Nanobody mutations at a helix and loop of a Pantoea DUF3574 protein

This site on the DUF3574 domain-containing protein from Pantoea poses a mixed chemical problem. A helix rich in charged and polar side chains runs into a loop of smaller residues, so a binder must accommodate charges, replace hydrogen bonds to water and fit against small nonpolar groups. All structures and effects on binding here were computed, and none was measured.

Target sequence: MMMQTTLWFDLPSSASSAAGWSQFAERDITPHFPSPLTIYDGRGPQGNRKVLVLLHPADRASSESINALRDKFKNRFATQPVTRIDSLVCAAL

Starting nanobody: QVQLVETGGGLVQAGGSLRLSCAASGRTLSTYNIAWFRQAPGTEREFVALITVTGLTNYADSVKGRFVISRDNDKNMAYLQMNSLKSEDTAIYYCGAVDFDSPSNPFKASGMDYWGQGTQVTVSS

Co-folded model of the target and the binder:
């Protein structure tokens, strides 16, 4: 059994948000979450939304890393809390 | 190390305005997100406003539309313009700083790495 976590990164509608997002993904997501992940481009009520979906073990270390990422995004982009959705899944890799 | 000093507090009539300044020394603020918090007697420090290194802002609902946070990296300063002041705004105001790369939650007092000594704002009726 694995955990599938979905994060909603709502970006402010400013000119610098796209460059800031690219930097955040390269520096803070990719090096720390080598597990299978996908980032979707979406839209939410506040504008552009990046949707990160990742598979990880259902353990404390993974959960703490995900929450640290959520807080770093808030600090860097001055935004609402990053929504986190967890689902237990059976994954065939 | 960053040292922060707040100035601009004082006594003001309700409906009036004040501008608080936060002067930094030791390091440039250019890599820090800056927040203002306030504390009334018998309460915890509460979030007021945040400005990021790129100039993005967020405000507590209670001050939105009345307060404006800004920064001037060339002068190593941050500011809080407070308009339409109410008696409920009476508090000690603190400037806080946190590295932009920190995973800390900047909407909580525990998320700040550095604090100033605070400046008293008193709004009389």
């Amino acid at each position: 059994m694995m955990m599938q976590t979905t994060l909603w990164f709502d970006l402010p509608s400013s000119a610098s948000s796209a460059a800031g997002w690219s930097q955040f993904a390269e520096r803070d997501i990719t090096p720390h979450f080598p597990s299978p992940l996908t980032i979707y481009d979406g839209r939410g009520p506040q504008g552009n939304r990046k949707v990160l979906v990742l598979l990880h073990p259902a353990d404390r270390a993974s959960s703490e890393s995900i929450n640290a990422l959520r807080d770093k995004f808030k600090n860097r982009f001055a935004t609402q809390p990053v929504t986190r959705i967890d689902s237990l899944v059976c994954a065939a890799l | 190390q960053v040292q922060l000093v707040e100035t601009g507090g004082g006594l003001v009539q309700a409906g009036g305005s004040l501008r608080l300044s936060c002067a930094a020394s030791g390091r440039t603020l250019s890599t820090y997100n800056i927040a203002w918090f306030r504390q009334a007697p018998g309460t915890e420090r509460e979030f007021v406003a945040l400005i990021t290194v790129t100039g993005l802002t967020n405000y507590a609902d209670s001050v939105k539309g009345r307060f404006v946070i800004s920064r001037d990296n060339d002068k190593n300063m941050a500011y809080l313009q407070m308009n339409s002041l109410k008696s409920e705004d009476t508090a000690i105001y603190y400037c806080g700083a946190v590295d932009f790369d920190s995973p800390s939650n900047p909407f909580k007092a525990s998320g700040m790495d550095y604090w100033g000594q605070g400046t008293q704002v008193t709004v009389s009726s």

Numbering is sequential along each chain and follows no antibody scheme. In the starting design, the first lead, CDR3 lay along the target helix from Ala68 to Arg76, CDR2 covered target Ala78, and Asn33 of CDR1 hydrogen-bonded to target Asn75.

1. In our computational screen, V98M/F107Y was predicted to weaken binding greatly. Binder Val98 had grazed target Asn75, while Phe107 had rested against target Lys74, Ala78 and Thr79. The variant could not be placed reliably. Tyrosine's hydroxyl may have lacked room or a partner, though the longer methionine could also have interfered.

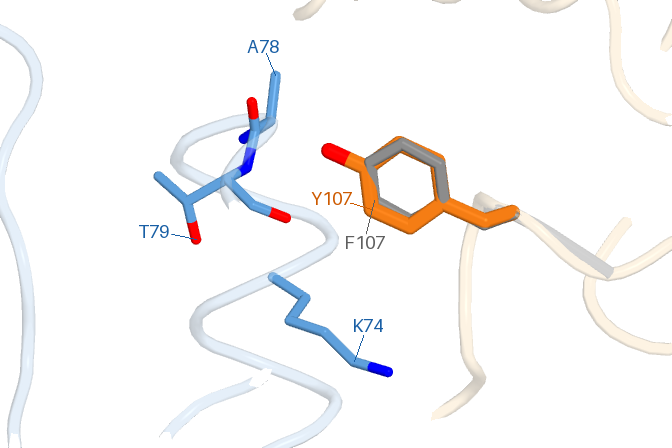
F107Y laid onto the earlier pose near target Lys74, Ala78 and Thr79, with the old side chain gray, the new one orange and target residues blue. The close-ups each come from a single predicted structure, whose polar contacts are dashed; the description keeps to bonds found in a majority of the models.

2. Predicted affinity fell sharply with T57N/S102D. Binder Thr57 had only brushed target Ala78, whereas Ser102 had hydrogen-bonded through its backbone to target Asn75. No dependable arrangement emerged. A new carboxylate next to binder Asp101 might have unsettled the loop, but its effect was not isolated.

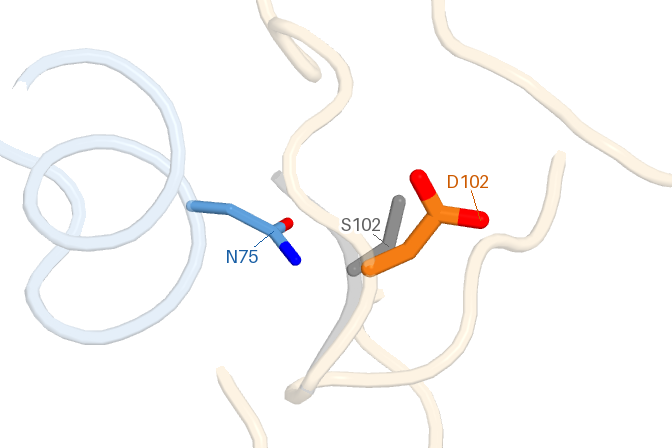
S102D laid onto the earlier pose, with target Asn75.

3. The binder bearing L56Q/T57W/S102D was expected to hold the target far less well than the current lead. Binder Leu56 had made nonpolar contact with target Pro12 and Phe77, for which glutamine seemed a poor substitute. With a bulky tryptophan alongside, Asp102 present again and no trustworthy model, the cause remained open.

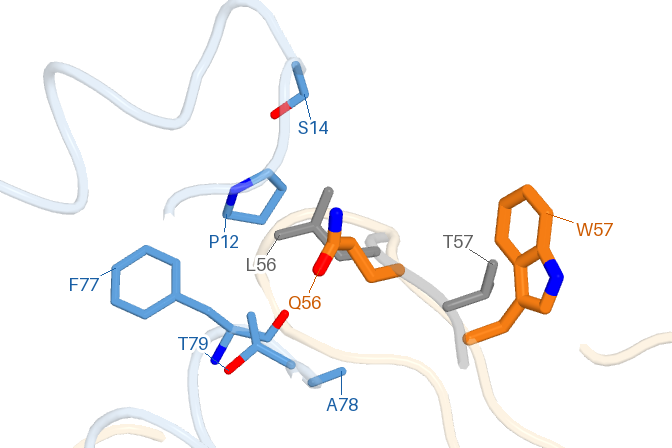
L56Q and T57W with target Pro12, Ser14, Phe77, Ala78 and Thr79.

4. L56Y/F107Y was computed to weaken binding severely, leaving the binder's position uncertain. Both mutations put a hydroxyl-bearing ring where pure hydrocarbon had met the target, at Pro12 and Phe77 for the leucine and around Ala78 for the phenylalanine. Either could have added unwelcome bulk or polarity.

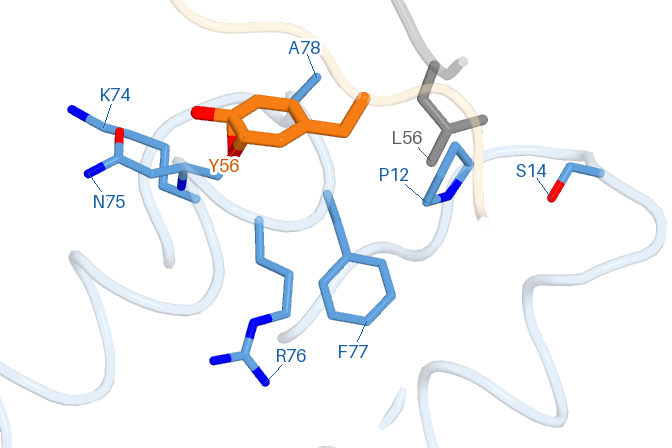
L56Y with target Pro12, Ser14 and Lys74 through Ala78.

5. For L56A/V98N, modelled affinity was badly compromised. Alanine presumably could not reach target Pro12 and Phe77 as leucine had, and asparagine put a polar group at the base of CDR3, near target Asn75. No convincing complex was available to test either explanation.

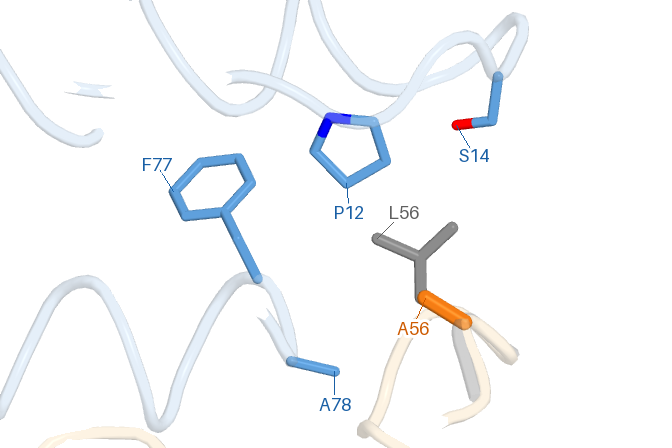
L56A laid onto the earlier pose, with target Pro12, Ser14, Phe77 and Ala78.

6. With N58D/D99S, the binder was predicted to attach much more weakly than the current lead and had no well-defined placement. Binder Asn58 had contacted target Ala78 and hydrogen-bonded to its backbone, and aspartate lacks the amide's ability to donate such a bond. Binder Asp99 had bonded to target Asn75 through its backbone, so any harm from serine was probably indirect.

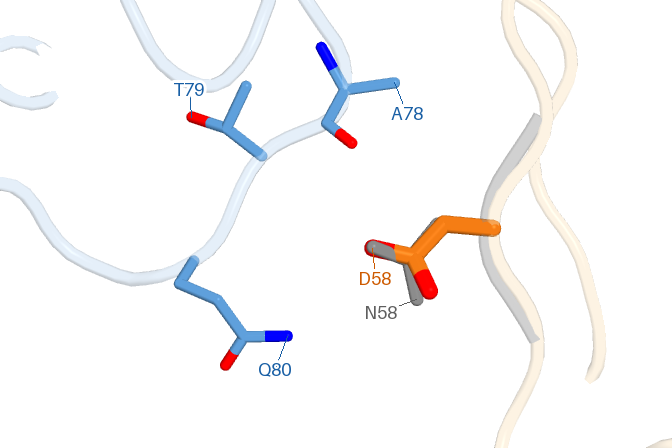
N58D laid onto the earlier pose, with target Ala78, Thr79 and Gln80.

7. The screen predicted a large loss of binding for N58T/S102F. Threonine, being shorter than asparagine, may have failed to reach the backbone of target Ala78. Phenylalanine may instead have crowded the CDR3 segment that bonded to target Asn75. The model was too uncertain to distinguish these possibilities.

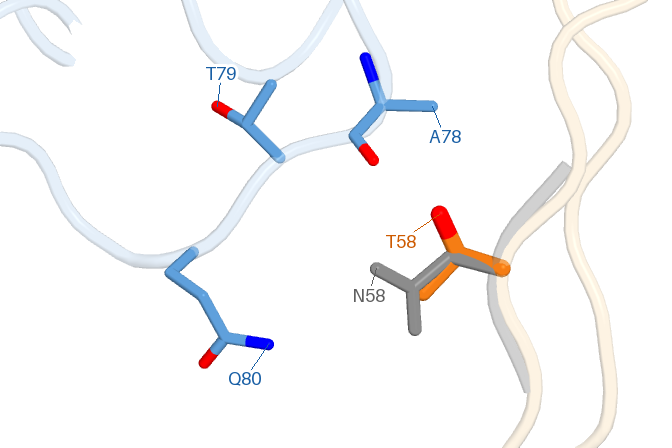
N58T laid onto the earlier pose, with target Ala78, Thr79 and Gln80.

8. Expected affinity dropped steeply with T54F/M112I, and the complex was poorly defined. Neither binder Thr54 in CDR2 nor Met112 in CDR3 had consistently touched the target, so the contacts did not explain this result.

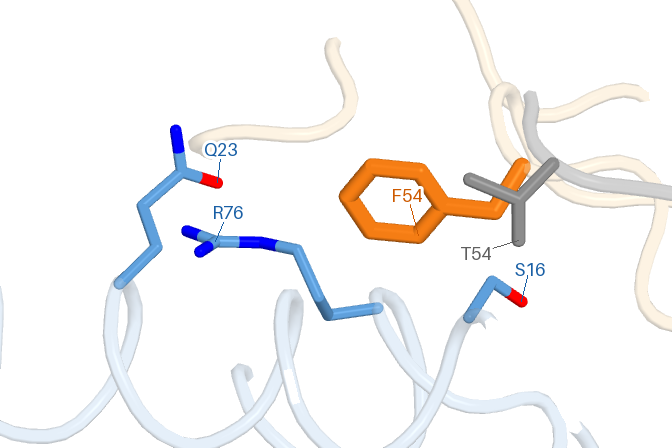
T54F with target Ser16, Gln23 and Arg76.

9. The binder carrying I34M/V98I was predicted to stick better than the current lead, and replaced it. Binder Ile98 packed against target Asn75, which valine had only grazed, and binder Asp101 gained a salt bridge to target Arg27. Position 34 in CDR1 stayed clear of the target. Isoleucine's extra carbon plausibly filled a gap while preserving valine's branching, although Met34 may have contributed from within the fold.

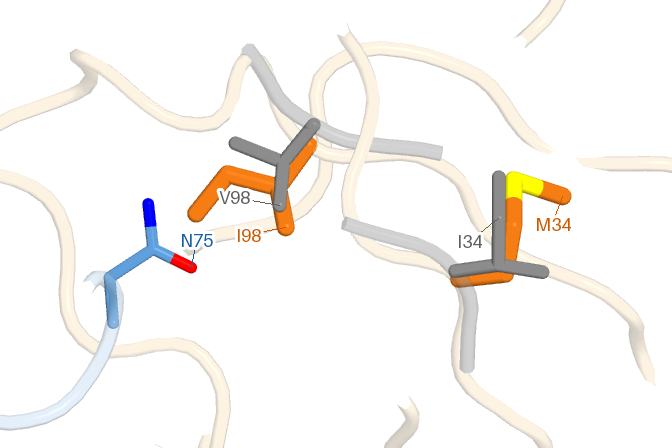
V98I and I34M with target Asn75.

10. S102G/P103I strengthened binding in the calculations and became the current lead. Binder Gly102 kept the backbone bond to target Asn75, and Ile103 lay against target Ala68 and Lys72, where proline in the preceding lead had engaged only Lys72. Binder Asp101 lost its salt bridge to Lys72 but also moved clear of the like charge on target Asp28. Broader packing or reduced repulsion could have accounted for the gain.

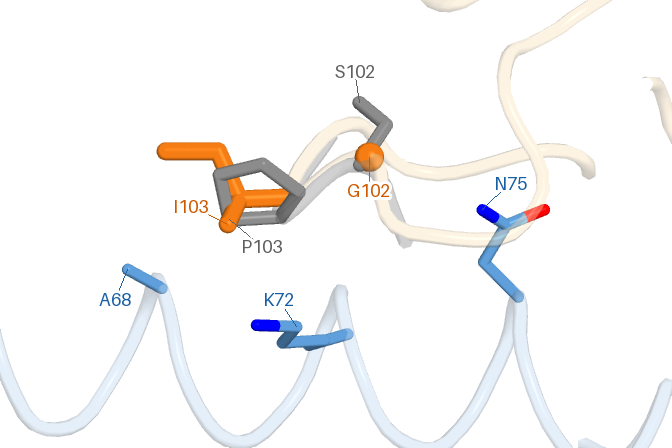
P103I and S102G with target Ala68, Lys72 and Asn75.

11. Predicted affinity improved with T54N/G102S/I103P, which became the current lead. Restored binder Ser102 kept the bond to target Asn75, while Pro103 only skimmed target Ala68, Asp71 and Lys72, so close packing there appeared dispensable. The reversions left T54N as the sole difference from variant 9, pointing to a benefit from asparagine. It made no persistent target contact, however, so the reason was unclear.

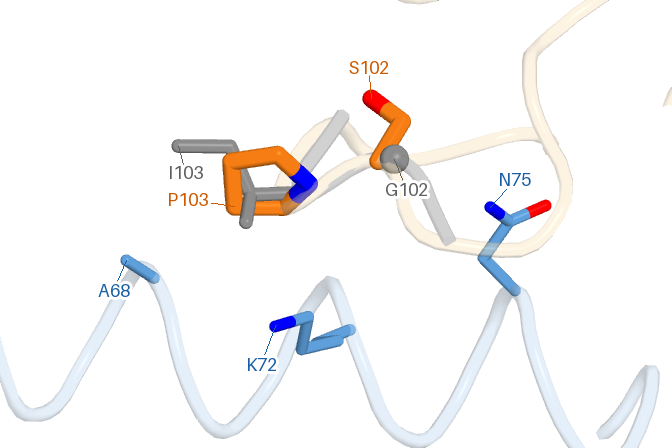
I103P and G102S with target Ala68, Lys72 and Asn75.

12. The binder with T52I/N105S/P106I was modelled as adhering far worse than the current lead, without a credible placement. Binder Thr52 had touched target Ala78, Asn105 had met target Asp71, and Pro106 had lain against target Lys74 and Asn75. Changing all three shapes probably spoiled the fit, and removing proline may also have loosened CDR3.

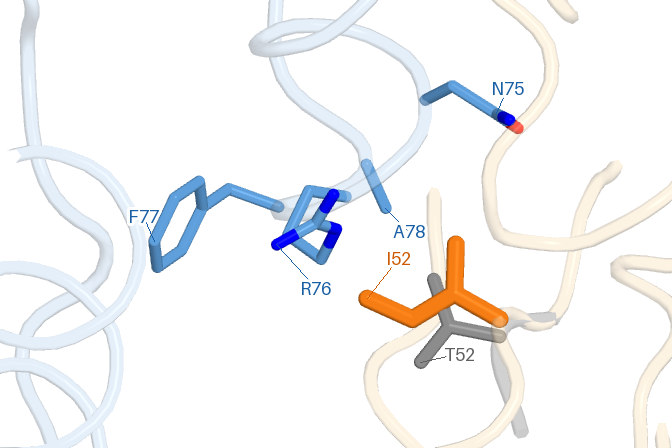
T52I laid onto the earlier pose, with target Asn75, Arg76, Phe77 and Ala78.

13. In the screen, L50I/D101A/F107P was predicted to impair binding heavily, and no reliable complex resulted. Alanine could not reproduce binder Asp101's salt bridges to target Lys72 and Arg76. Proline removed the aromatic ring that by now contacted target Lys74, Ala78, Thr79 and Gln80, while isoleucine reshaped another contact with Ala78. Any of these could have been costly.

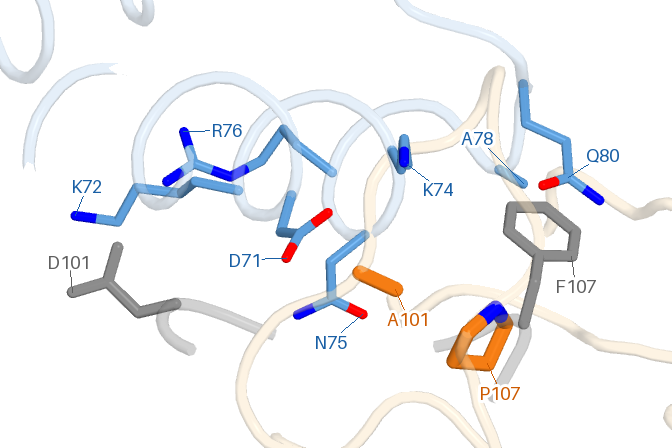
D101A and F107P laid onto the earlier pose, with nearby target residues including Lys72, Lys74, Arg76 and Ala78.

14. Computed affinity was much reduced for D101S/P106Y/F107M, whose orientation was unresolved. Serine removed the charge paired with target Lys72 and Arg76, while tyrosine and methionine replaced the compact proline and flat phenyl ring beside target Lys74. Any relief of repulsion from target Asp28 was apparently outweighed.

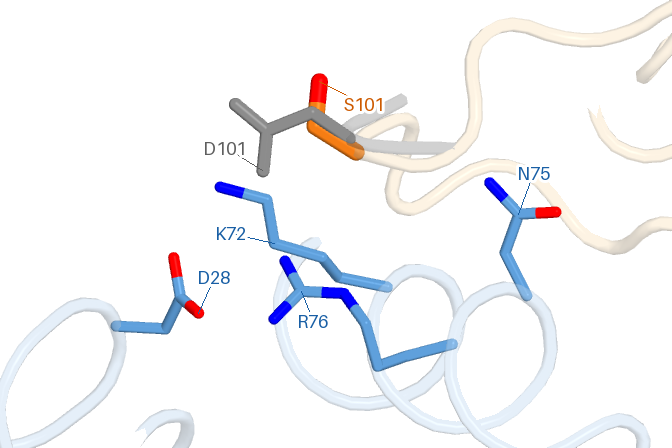
D101S laid onto the earlier pose, with target Asp28, Lys72, Asn75 and Arg76.

15. The D99S/S102G binder was expected to grip much less tightly than the current lead. Both positions lost their backbone bonds to target Asn75 and made no lasting contact instead. Since Gly102 had kept its bond in variant 10, suspicion fell on Ser99 or on the combination. The aspartate may have helped hold the loop in shape.

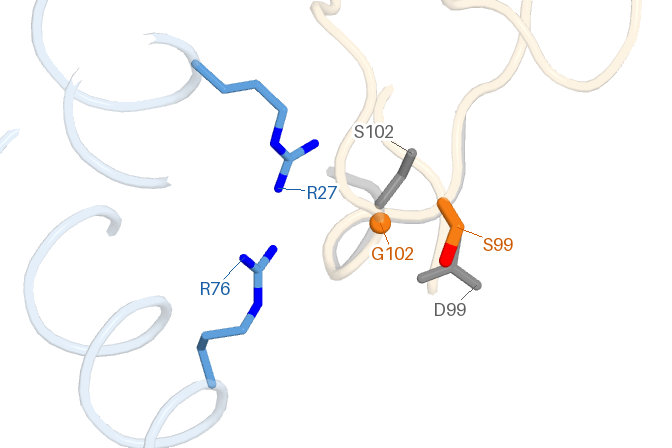
S102G and D99S, with the old binder laid onto the new pose and target Arg27 and Arg76 drawn.

16. The calculations predicted far weaker binding for L56Y/F107H and gave no secure placement. In the current lead, binder Leu56 rested on target Phe77 and Phe107 spanned the patch around target Ala78. Histidine kept a ring but made it smaller and more polar, and tyrosine enlarged position 56, so both contacts may have suffered.

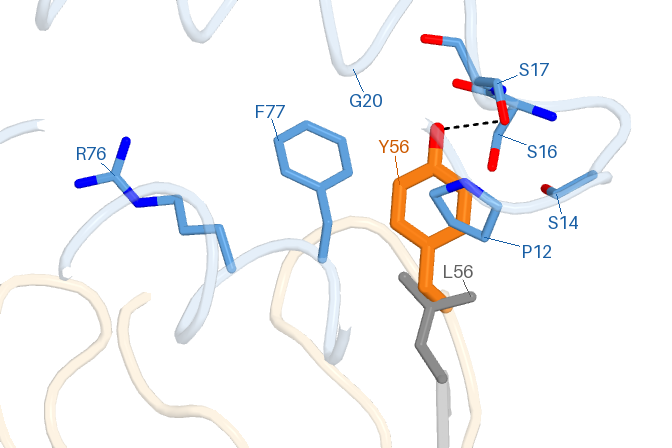
L56Y with target residues including Pro12, Ser14, Arg76 and Phe77.

17. Predicted affinity declined greatly with L56Y/T57I/D99V, again without a dependable model. Tyrosine replaced the leucine against target Phe77, isoleucine altered a marginal contact with target Ala78, and valine may have distorted the backbone bonded to target Asn75. Every variant containing Tyr56 had fared poorly, but none carried it alone.

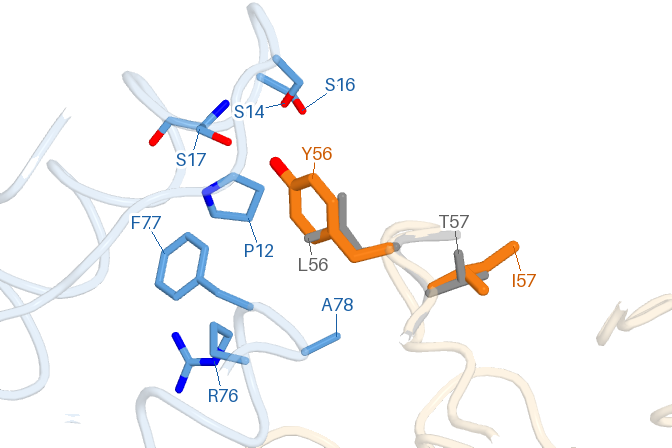
L56Y and T57I laid onto the earlier pose, with target residues including Pro12, Phe77 and Ala78.

Variant 11 was the best design overall, differing from the start by I34M/T54N/V98I. Its interface was modelled with confidence, and it was predicted to bind far better than the starting nanobody.

Final nanobody: QVQLVETGGGLVQAGGSLRLSCAASGRTLSTYNMAWFRQAPGTEREFVALITVNGLTNYADSVKGRFVISRDNDKNMAYLQMNSLKSEDTAIYYCGAIDFDSPSNPFKASGMDYWGQGTQVTVSS

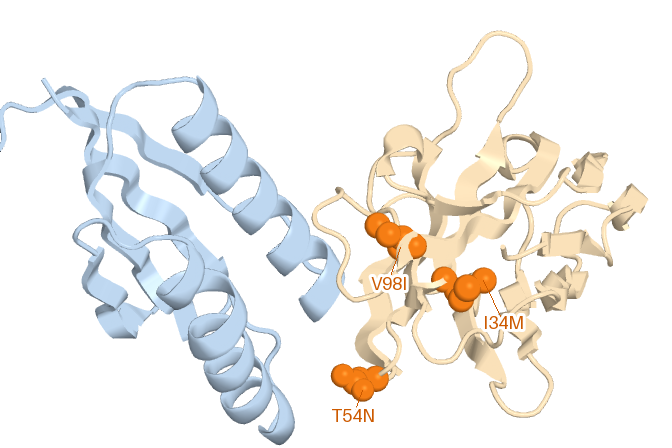
The final complex, with the target pale blue, the binder pale orange and side chains that differ from the start shown as orange spheres.

For this target, the predictions favored a binder organized around target Asn75, with hydrogen bonds from binder Asn33 and the backbone of residues 99, 100 and 102, and a branched nonpolar side chain, Ile98, against it. Around target Ala78 they favored close packing by Leu50, Thr52 and Phe107 and an amide at 58, with Leu56 against target Phe77. Along the helix, the best design kept an acid at 101 for target Lys72 and Arg76, Asn105 against target Asp71 and Pro106 against target Lys74.

There was latitude for serine with proline, or glycine with isoleucine, at binder positions 102 and 103, and Met34 and Asn54 were favored additions outside the contact surface. The predictions argued against neutralizing Asp101, replacing Asp99, putting a charged or bulky residue at 102, or altering Leu56, Asn58, Pro106 or Phe107. Those mutations always came with others, so the caution applies most firmly to the combinations tried.